Student: The target is a thioredoxin family protein: MKRKILIITTKNCLGCSIQTKNVQTAIAKSSKNIELEVKDFSELPKRVLAKYKAYDYPFTSYELNDVVKFTSTGSCALAQIQRYIDLYI

The starting binder is a nanobody: EVQLVESGGGLVQPGGSLTLSCAASGSVDRIFFAAWYRQAPGKKRELVAGIFSYGSEYYMDSVKGRFTISRDNAKNSVYLQMNSLRAEDTAVYYCTALVFYSSSYIMRRYWGQGTLVTVSS

The predicted pose of the binder on its target:
């Protein structure tokens, strides 16, 4: 199974730093093999941002076998991210 | 590609001590998180202890005060000091590392092959 989390960020974004750290911690504590990718929105083509509807940052996508299963915006508590990992990927 | 090689497992009496070592080799950019998992026969794999690159440590409740995780960045190595060992600590211990690659902003997990720890009279 291929598990991936994508975080789309913007510059000078405290919530992005919080979300990134919490996702990193959730992945570290999970027994699942999860690849994390963190991209500033300016590093992604506009068509990709439109496909995700990723216009509020941080934007987080939870993906299983290259299919988006769940998305969120803003920073989430560690326990909530752990729940999303358990439920969706 | 990264390889993790565990060592230090063996047979020990209850109350004894062992030190497990895990050496990372290959395309190791930065180890963000390193940890030890264990699995006893017929049981699920469980996280025993972990250490983040920023120094924070995690321990499962049953090993707190008995086990200590540490890392040596110069050797790309991670250690688990196990003291006051009990029969319930018998398991195959697996090293794992989350490696961050700054050129691609990707983080990947790697696993070792495991080392057996047996605590028996």
């Amino acid at each position: 199974m291929k598990r991936k989390i994508l975080i789309i960020t913007t510059k000078n974004c405290l919530g992005c730093s919080i979300q990134t750290k919490n996702v990193q911690t959730a992945i570290a504590k999970s027994s699942k093999n999860i690849e994390l990718e963190v991209k500033d929105f300016s590093e992604l083509p506009k068509r990709v941002l439109a496909k995700y509807k990723a216009y509020d940052y941080p934007f987080t996508s939870y993906e299983l076998n290259d299919v988006v299963k769940f998305t969120s915006t803003g920073s989430c508590a560690l326990a909530q991210i752990q729940r999303y990992i358990d439920l969706y990927i | 590609e990264v390889q993790l090689v565990e060592s230090g497992g063996g047979l020990v009496q209850p109350g004894g001590s062992l030190t497990l070592s895990c050496a990372a080799s290959g395309s190791v950019d930065r180890i963000f998180f390193a940890a030890w998992y264990r699995q006893a026969p017929g049981k699920k794999r469980e996280l025993v202890a972990g250490i983040f690159s920023y120094g924070s440590e995690y321990y499962m409740d049953s090993v707190k005060g008995r086990f200590t995780i540490s890392r040596d960045n110069a050797k790309n190595s991670v250690y688990l000091q196990m003291n006051s060992l009990r029969a319930e600590d018998t398991a195959v211990y697996y090293c794992t590392a989350l490696v961050f690659y700054s050129s691609s902003y990707i983080m990947r997990r790697y696993w070792g092959q495991g080392t057996l720890v047996t605590v028996s009279s």

How does it sit on the target?

Tutor: Its CDR3 pairs with a target strand, binder Y105 and M107 making backbone hydrogen bonds to target V38 and L36. Binder F32, F33, F52 and L98 cover the target helix from Q24 to A28, while binder R108 forms a salt bridge with target E35. Numbering is sequential along each chain. All structures and binding changes here are computed, not measured.

Student: Would S104T change how the nanobody binds?

Tutor: No, predicted binding is essentially the same. Either small side chain in this CDR3 position only grazes target K39, so we keep the starting design.

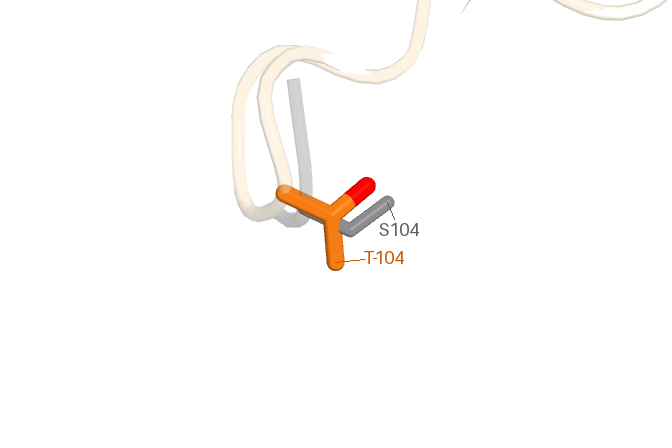
S104T, old side chain gray and new orange, with no target residue (blue in other close-ups) near enough to draw. The close-ups each come from a single predicted structure, whose polar contacts are dashed; some don't hold up in repeat predictions, and the text doesn't count them.

Student: Does F33I in CDR1 weaken binding?

Tutor: Yes, predicted binding falls sharply. F33 rests against target A28, and with isoleucine no reliable pose emerges. A broad ring may cover that small alanine better than a branched chain can.

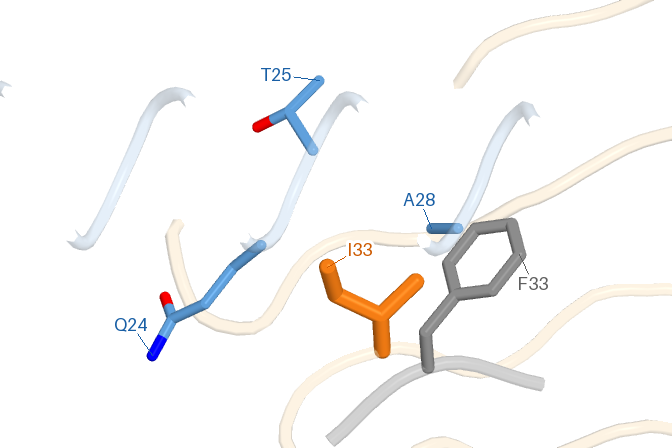
F33I beside target Q24, T25 and A28.

Student: Does Y105Q reduce binding?

Tutor: No, it increases predicted binding, and this variant becomes the working design. Both residues make the same backbone bond to target V38, so the contacts leave the gain unexplained.

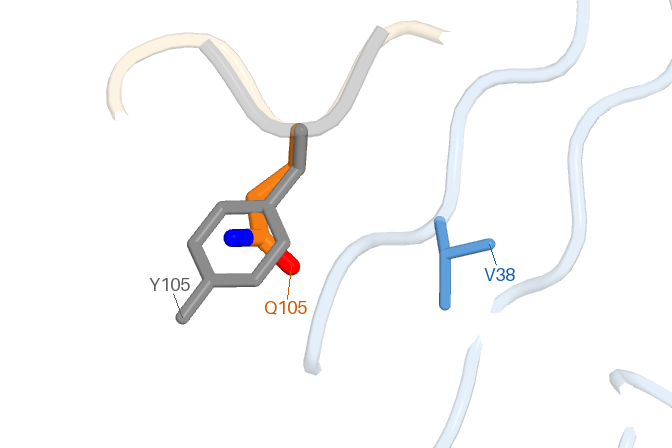
Y105Q beside target V38.

Student: Would S104Q/M107L bind any differently from the working design?

Tutor: Yes, more strongly in the model, and both substitutions carry forward. Position 104 loses a backbone hydrogen bond to target K39. Leucine keeps methionine's hold on target L36 but not on Q24 or I27, and binder Q105 gains a hydrogen bond to target E43. That bond may help, but neither substitution can be credited alone.

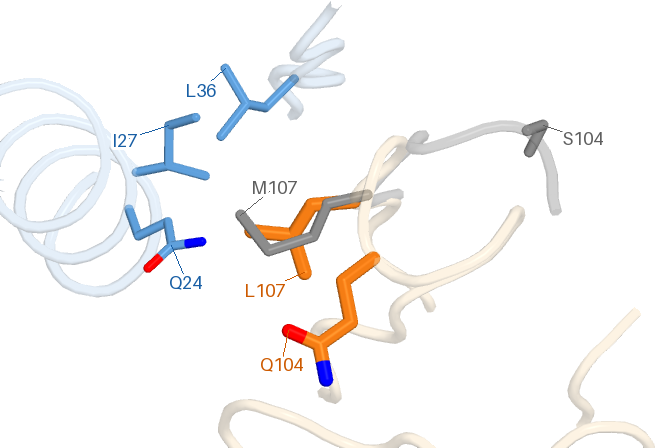
S104Q/M107L with target Q24, I27 and L36.

Student: Does I106H/L107M weaken binding?

Tutor: Yes, a large loss is predicted. Methionine regains target Q24 and I27, but histidine gives up isoleucine's packing against target E35 and only brushes L36. Isoleucine may suit the paired strand better, though the two effects cannot be separated.

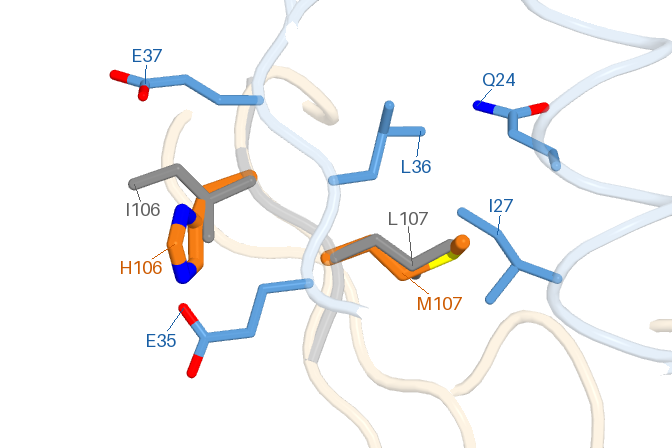
I106H/L107M with target Q24, I27, E35, L36 and E37.

Student: Does F32L in CDR1 reduce binding?

Tutor: Yes, computed binding drops steeply. F32 lies against target Q24, whereas the leucine variant cannot be placed with confidence. Being hydrophobic is apparently not enough here.

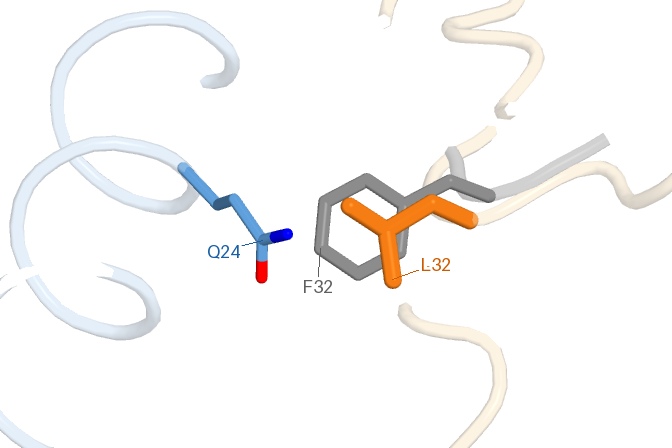
F32L beside target Q24.

Student: Would F100H in CDR3 make any difference to binding?

Tutor: Yes, it is predicted to bind more weakly. F100 also packs against target Q24, while the smaller, more polar histidine finds no lasting contact. Binder Q105 loses its bond to target E43 too.

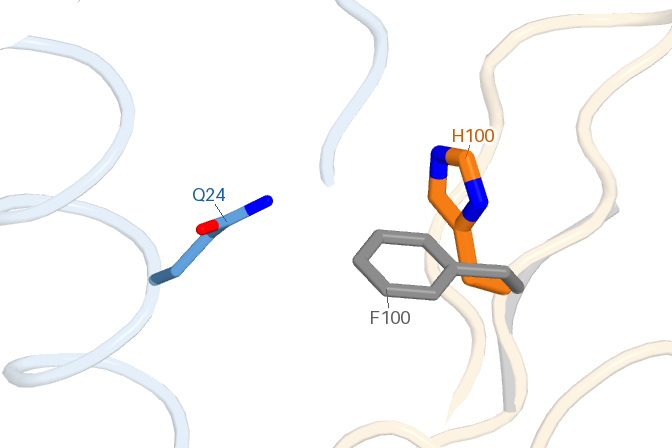
F100H beside target Q24.

Student: Does Q104S/R109K weaken binding?

Tutor: Yes, greatly, in the model. Neither residue at 104 holds the target steadily. In CDR3, R109 bonds to the target backbone at I27, A28 and S30 and leans on N33, while lysine keeps only the I27 and S30 bonds. Binder Q105 also loses both its bonds. Arginine's extra hydrogen-bond donors may matter, but this pair cannot establish that.

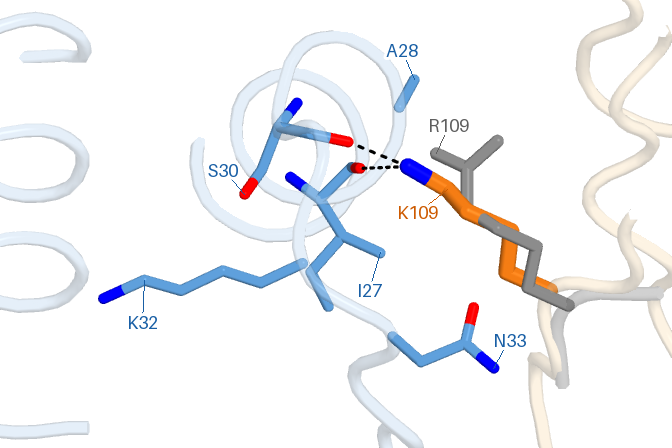
R109K with target I27, A28, S30, K32 and N33.

Student: Does L98A/F100W in CDR3 reduce binding?

Tutor: Yes, predicted binding is much lower. Alanine loses leucine's packing against target I27 and A28, and tryptophan meets target V38 instead of Q24. New contacts from binder Y54 apparently fail to compensate, and either substitution could be responsible.

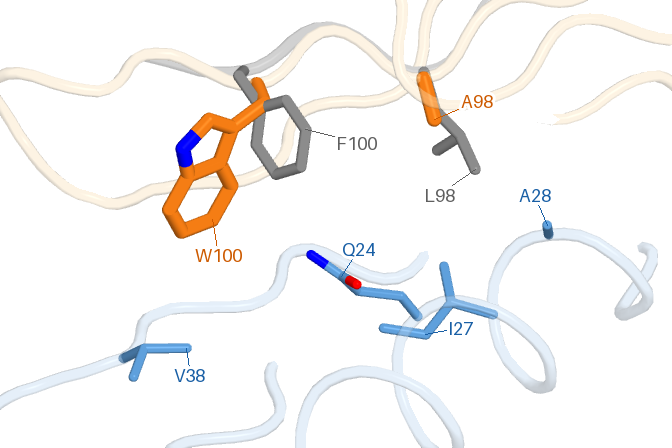
L98A/F100W with target Q24, I27, A28 and V38.

Student: Would Y58L in CDR2 alter binding?

Tutor: Yes, it is expected to bind more strongly, and it joins the working design. Tyrosine has no stable target contact, whereas leucine settles against target K29, plausibly along the hydrocarbon part of that lysine.

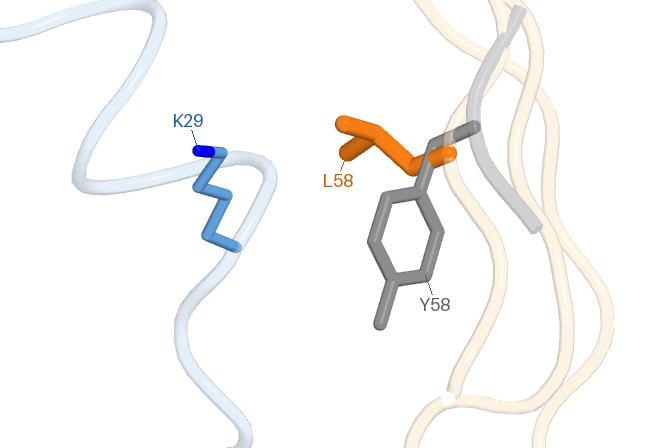
Y58L beside target K29.

Student: Does Q105G weaken binding?

Tutor: Yes, modelled binding is far weaker. The backbone bond to target V38 survives, but glycine has no side chain to reach target E43. Binder Y37 and F100 also lose contacts, perhaps because a more flexible loop shifts the fit.

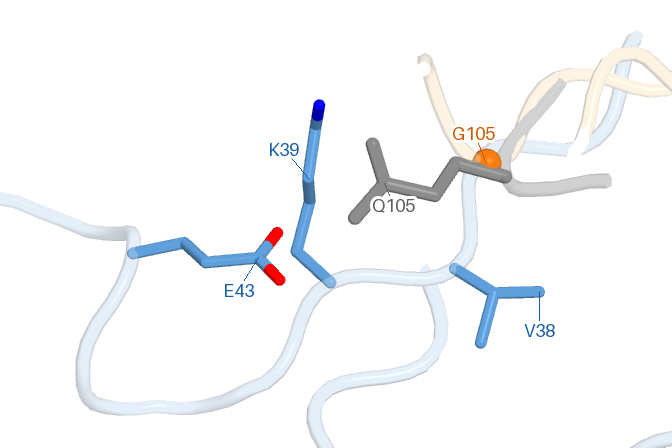
Q105G with target V38, K39 and E43.

Student: Does R108L reduce binding?

Tutor: No, predicted binding holds. Leucine still packs against target E35 without arginine's salt bridge, suggesting that the charge pair adds little. With no gain, R108 stays.

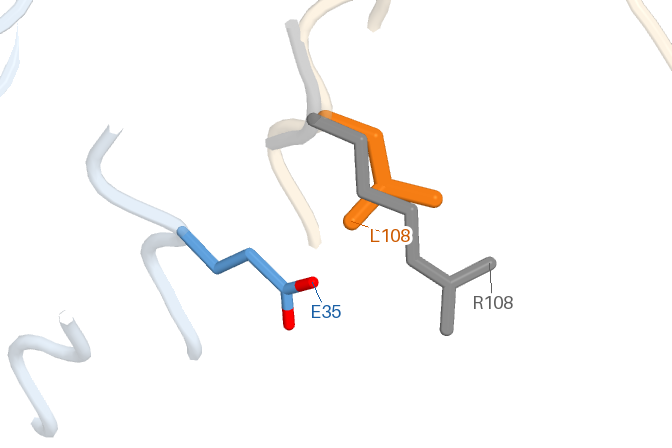
R108L beside target E35.

Student: Would the reversion Q105Y bind any differently from the working design?

Tutor: Yes, far more weakly, by prediction. Tyrosine keeps the backbone bond to target V38 and adds packing there, but forfeits the bond to target E43, while binder F100 leaves target Q24. Glutamine's polar tip seems more useful here than a ring.

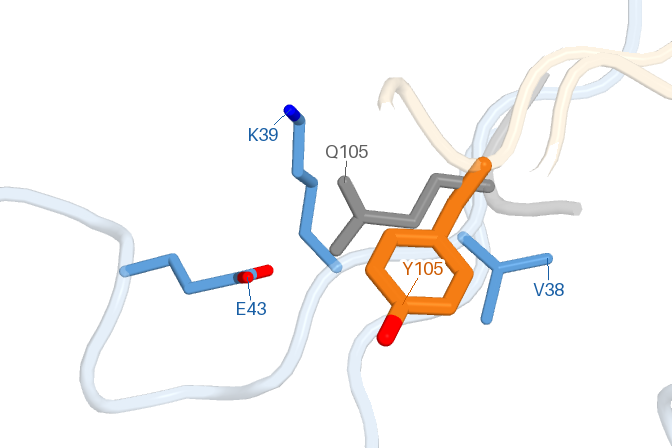
Q105Y with target V38, K39 and E43.

Student: Does F32H weaken binding?

Tutor: Yes, the computed loss is large. Histidine still touches target Q24, but binder F100 no longer does, and binder Q105 loses target E43. Since leucine also fares badly, position 32 seems to need a ring that is both aromatic and nonpolar.

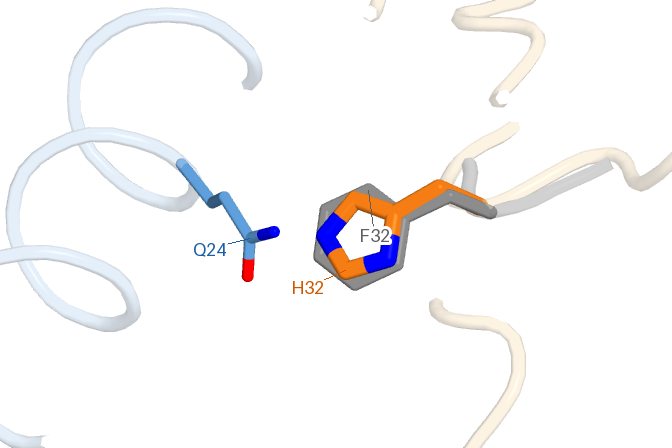
F32H beside target Q24.

Student: Does F52V in CDR2 reduce binding?

Tutor: Yes, severely, in the prediction. F52 covers target A28, and the valine variant has no trustworthy pose. Valine is probably too short to fill the ring's place.

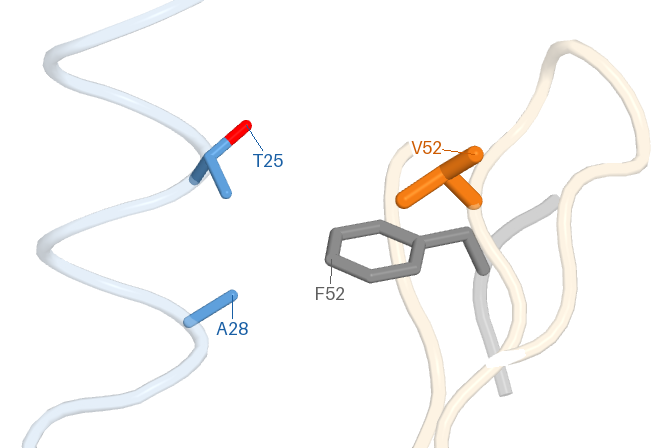
F52V with target T25 and A28.

Student: Would Q105S change binding?

Tutor: Yes, it is predicted to bind much more weakly. Serine retains the backbone bond to target V38 but not the bond to E43, and binder F100 again slips off target Q24. Polarity without glutamine's length appears insufficient.

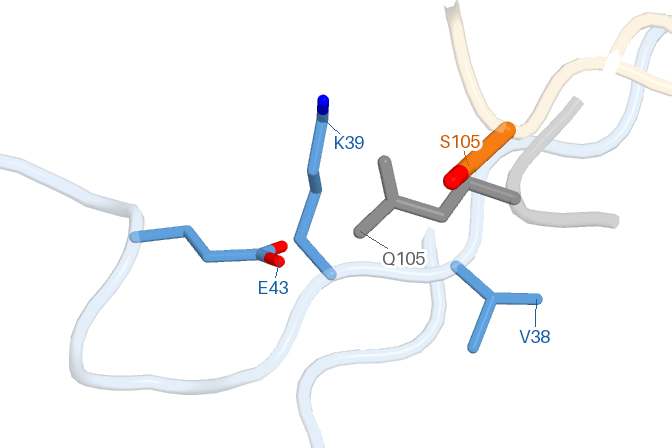
Q105S with target V38, K39 and E43.

Student: Does I106F weaken binding?

Tutor: Yes, by a wide margin in the model. Isoleucine sits against target E35, whereas the ring lies farther along the strand, on E37 and K39. A compact, beta-branched residue may fit this pairing better.

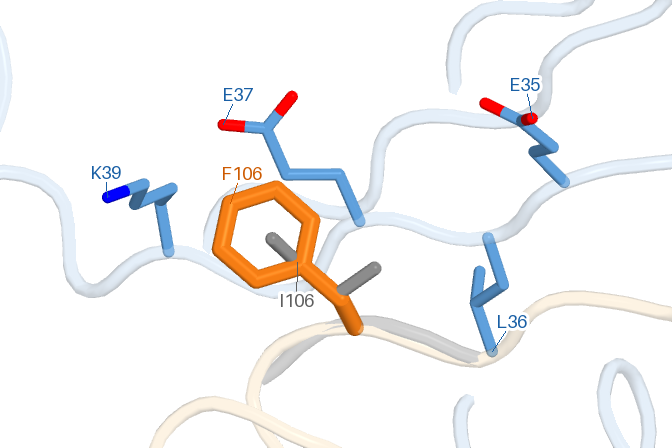
I106F with target E35, L36, E37 and K39.

Student: Does L58I reduce binding?

Tutor: No, expected binding is about level. Both isomers pack against target K29, so the branch point seems unimportant here. The working design keeps L58.

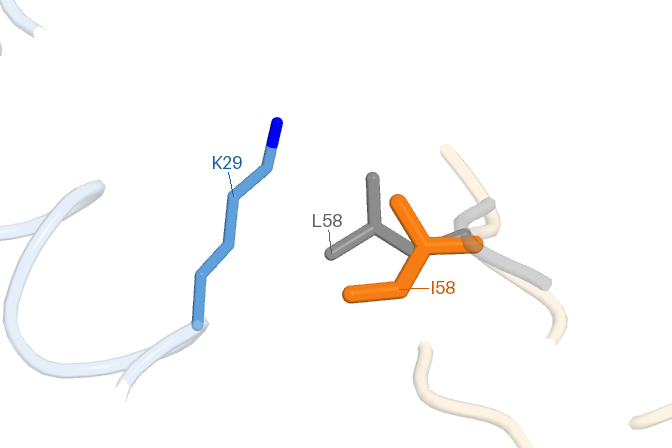
L58I beside target K29.

Student: Would L98I make any difference to binding?

Tutor: Yes, predicted binding is far weaker. Leucine presses against target I27 and A28, which isoleucine only skims, and binder F100 and Q105 lose their contacts with target Q24 and E43. Here the exact shape seems to matter.

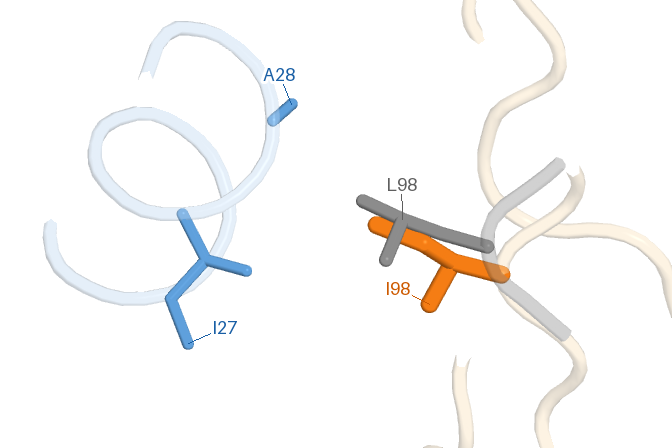
L98I with target I27 and A28.

Student: Which design comes out best overall?

Tutor: The one carrying Y58L/S104Q/Y105Q/M107L, which has a confidently modelled interface and is predicted to bind far better than the start: EVQLVESGGGLVQPGGSLTLSCAASGSVDRIFFAAWYRQAPGKKRELVAGIFSYGSELYMDSVKGRFTISRDNAKNSVYLQMNSLRAEDTAVYYCTALVFYSSQQILRRYWGQGTLVTVSS

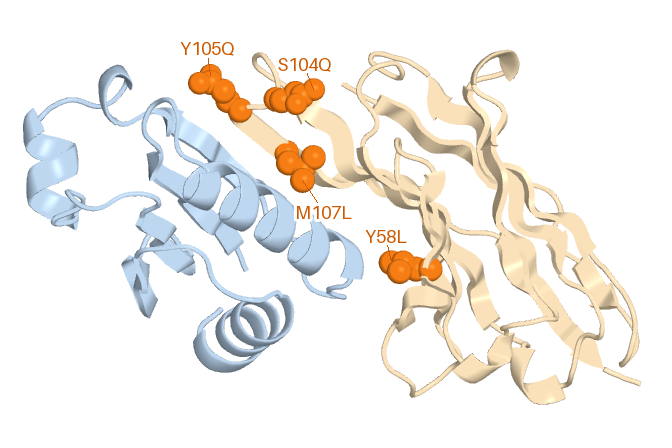
The final complex, target pale blue and binder pale orange, with side chains that differ from the start as orange spheres.

Student: So what does this target want from a binder?

Tutor: The predictions favor a closely fitted nonpolar cover for its helix. That means binder phenylalanines at 32 and 100 against target Q24, phenylalanines at 33 and 52 against target A28, leucine at 98 over target I27 and A28, and leucine or isoleucine at 58 against target K29.

Along the strand, they favor backbone pairing through binder 105 and 107, with glutamine at 105 reaching target E43 and isoleucine at 106 against target E35. Binder Q104 and L107 are supported only as a pair, and the case for keeping R109 against the target backbone also rests on a double substitution. Threonine at binder 104 and leucine at 108 look tolerated.

They argue against replacing those phenylalanines with smaller or more polar residues, moving the branch at 98, placing a ring at 106, or making 105 short or aromatic.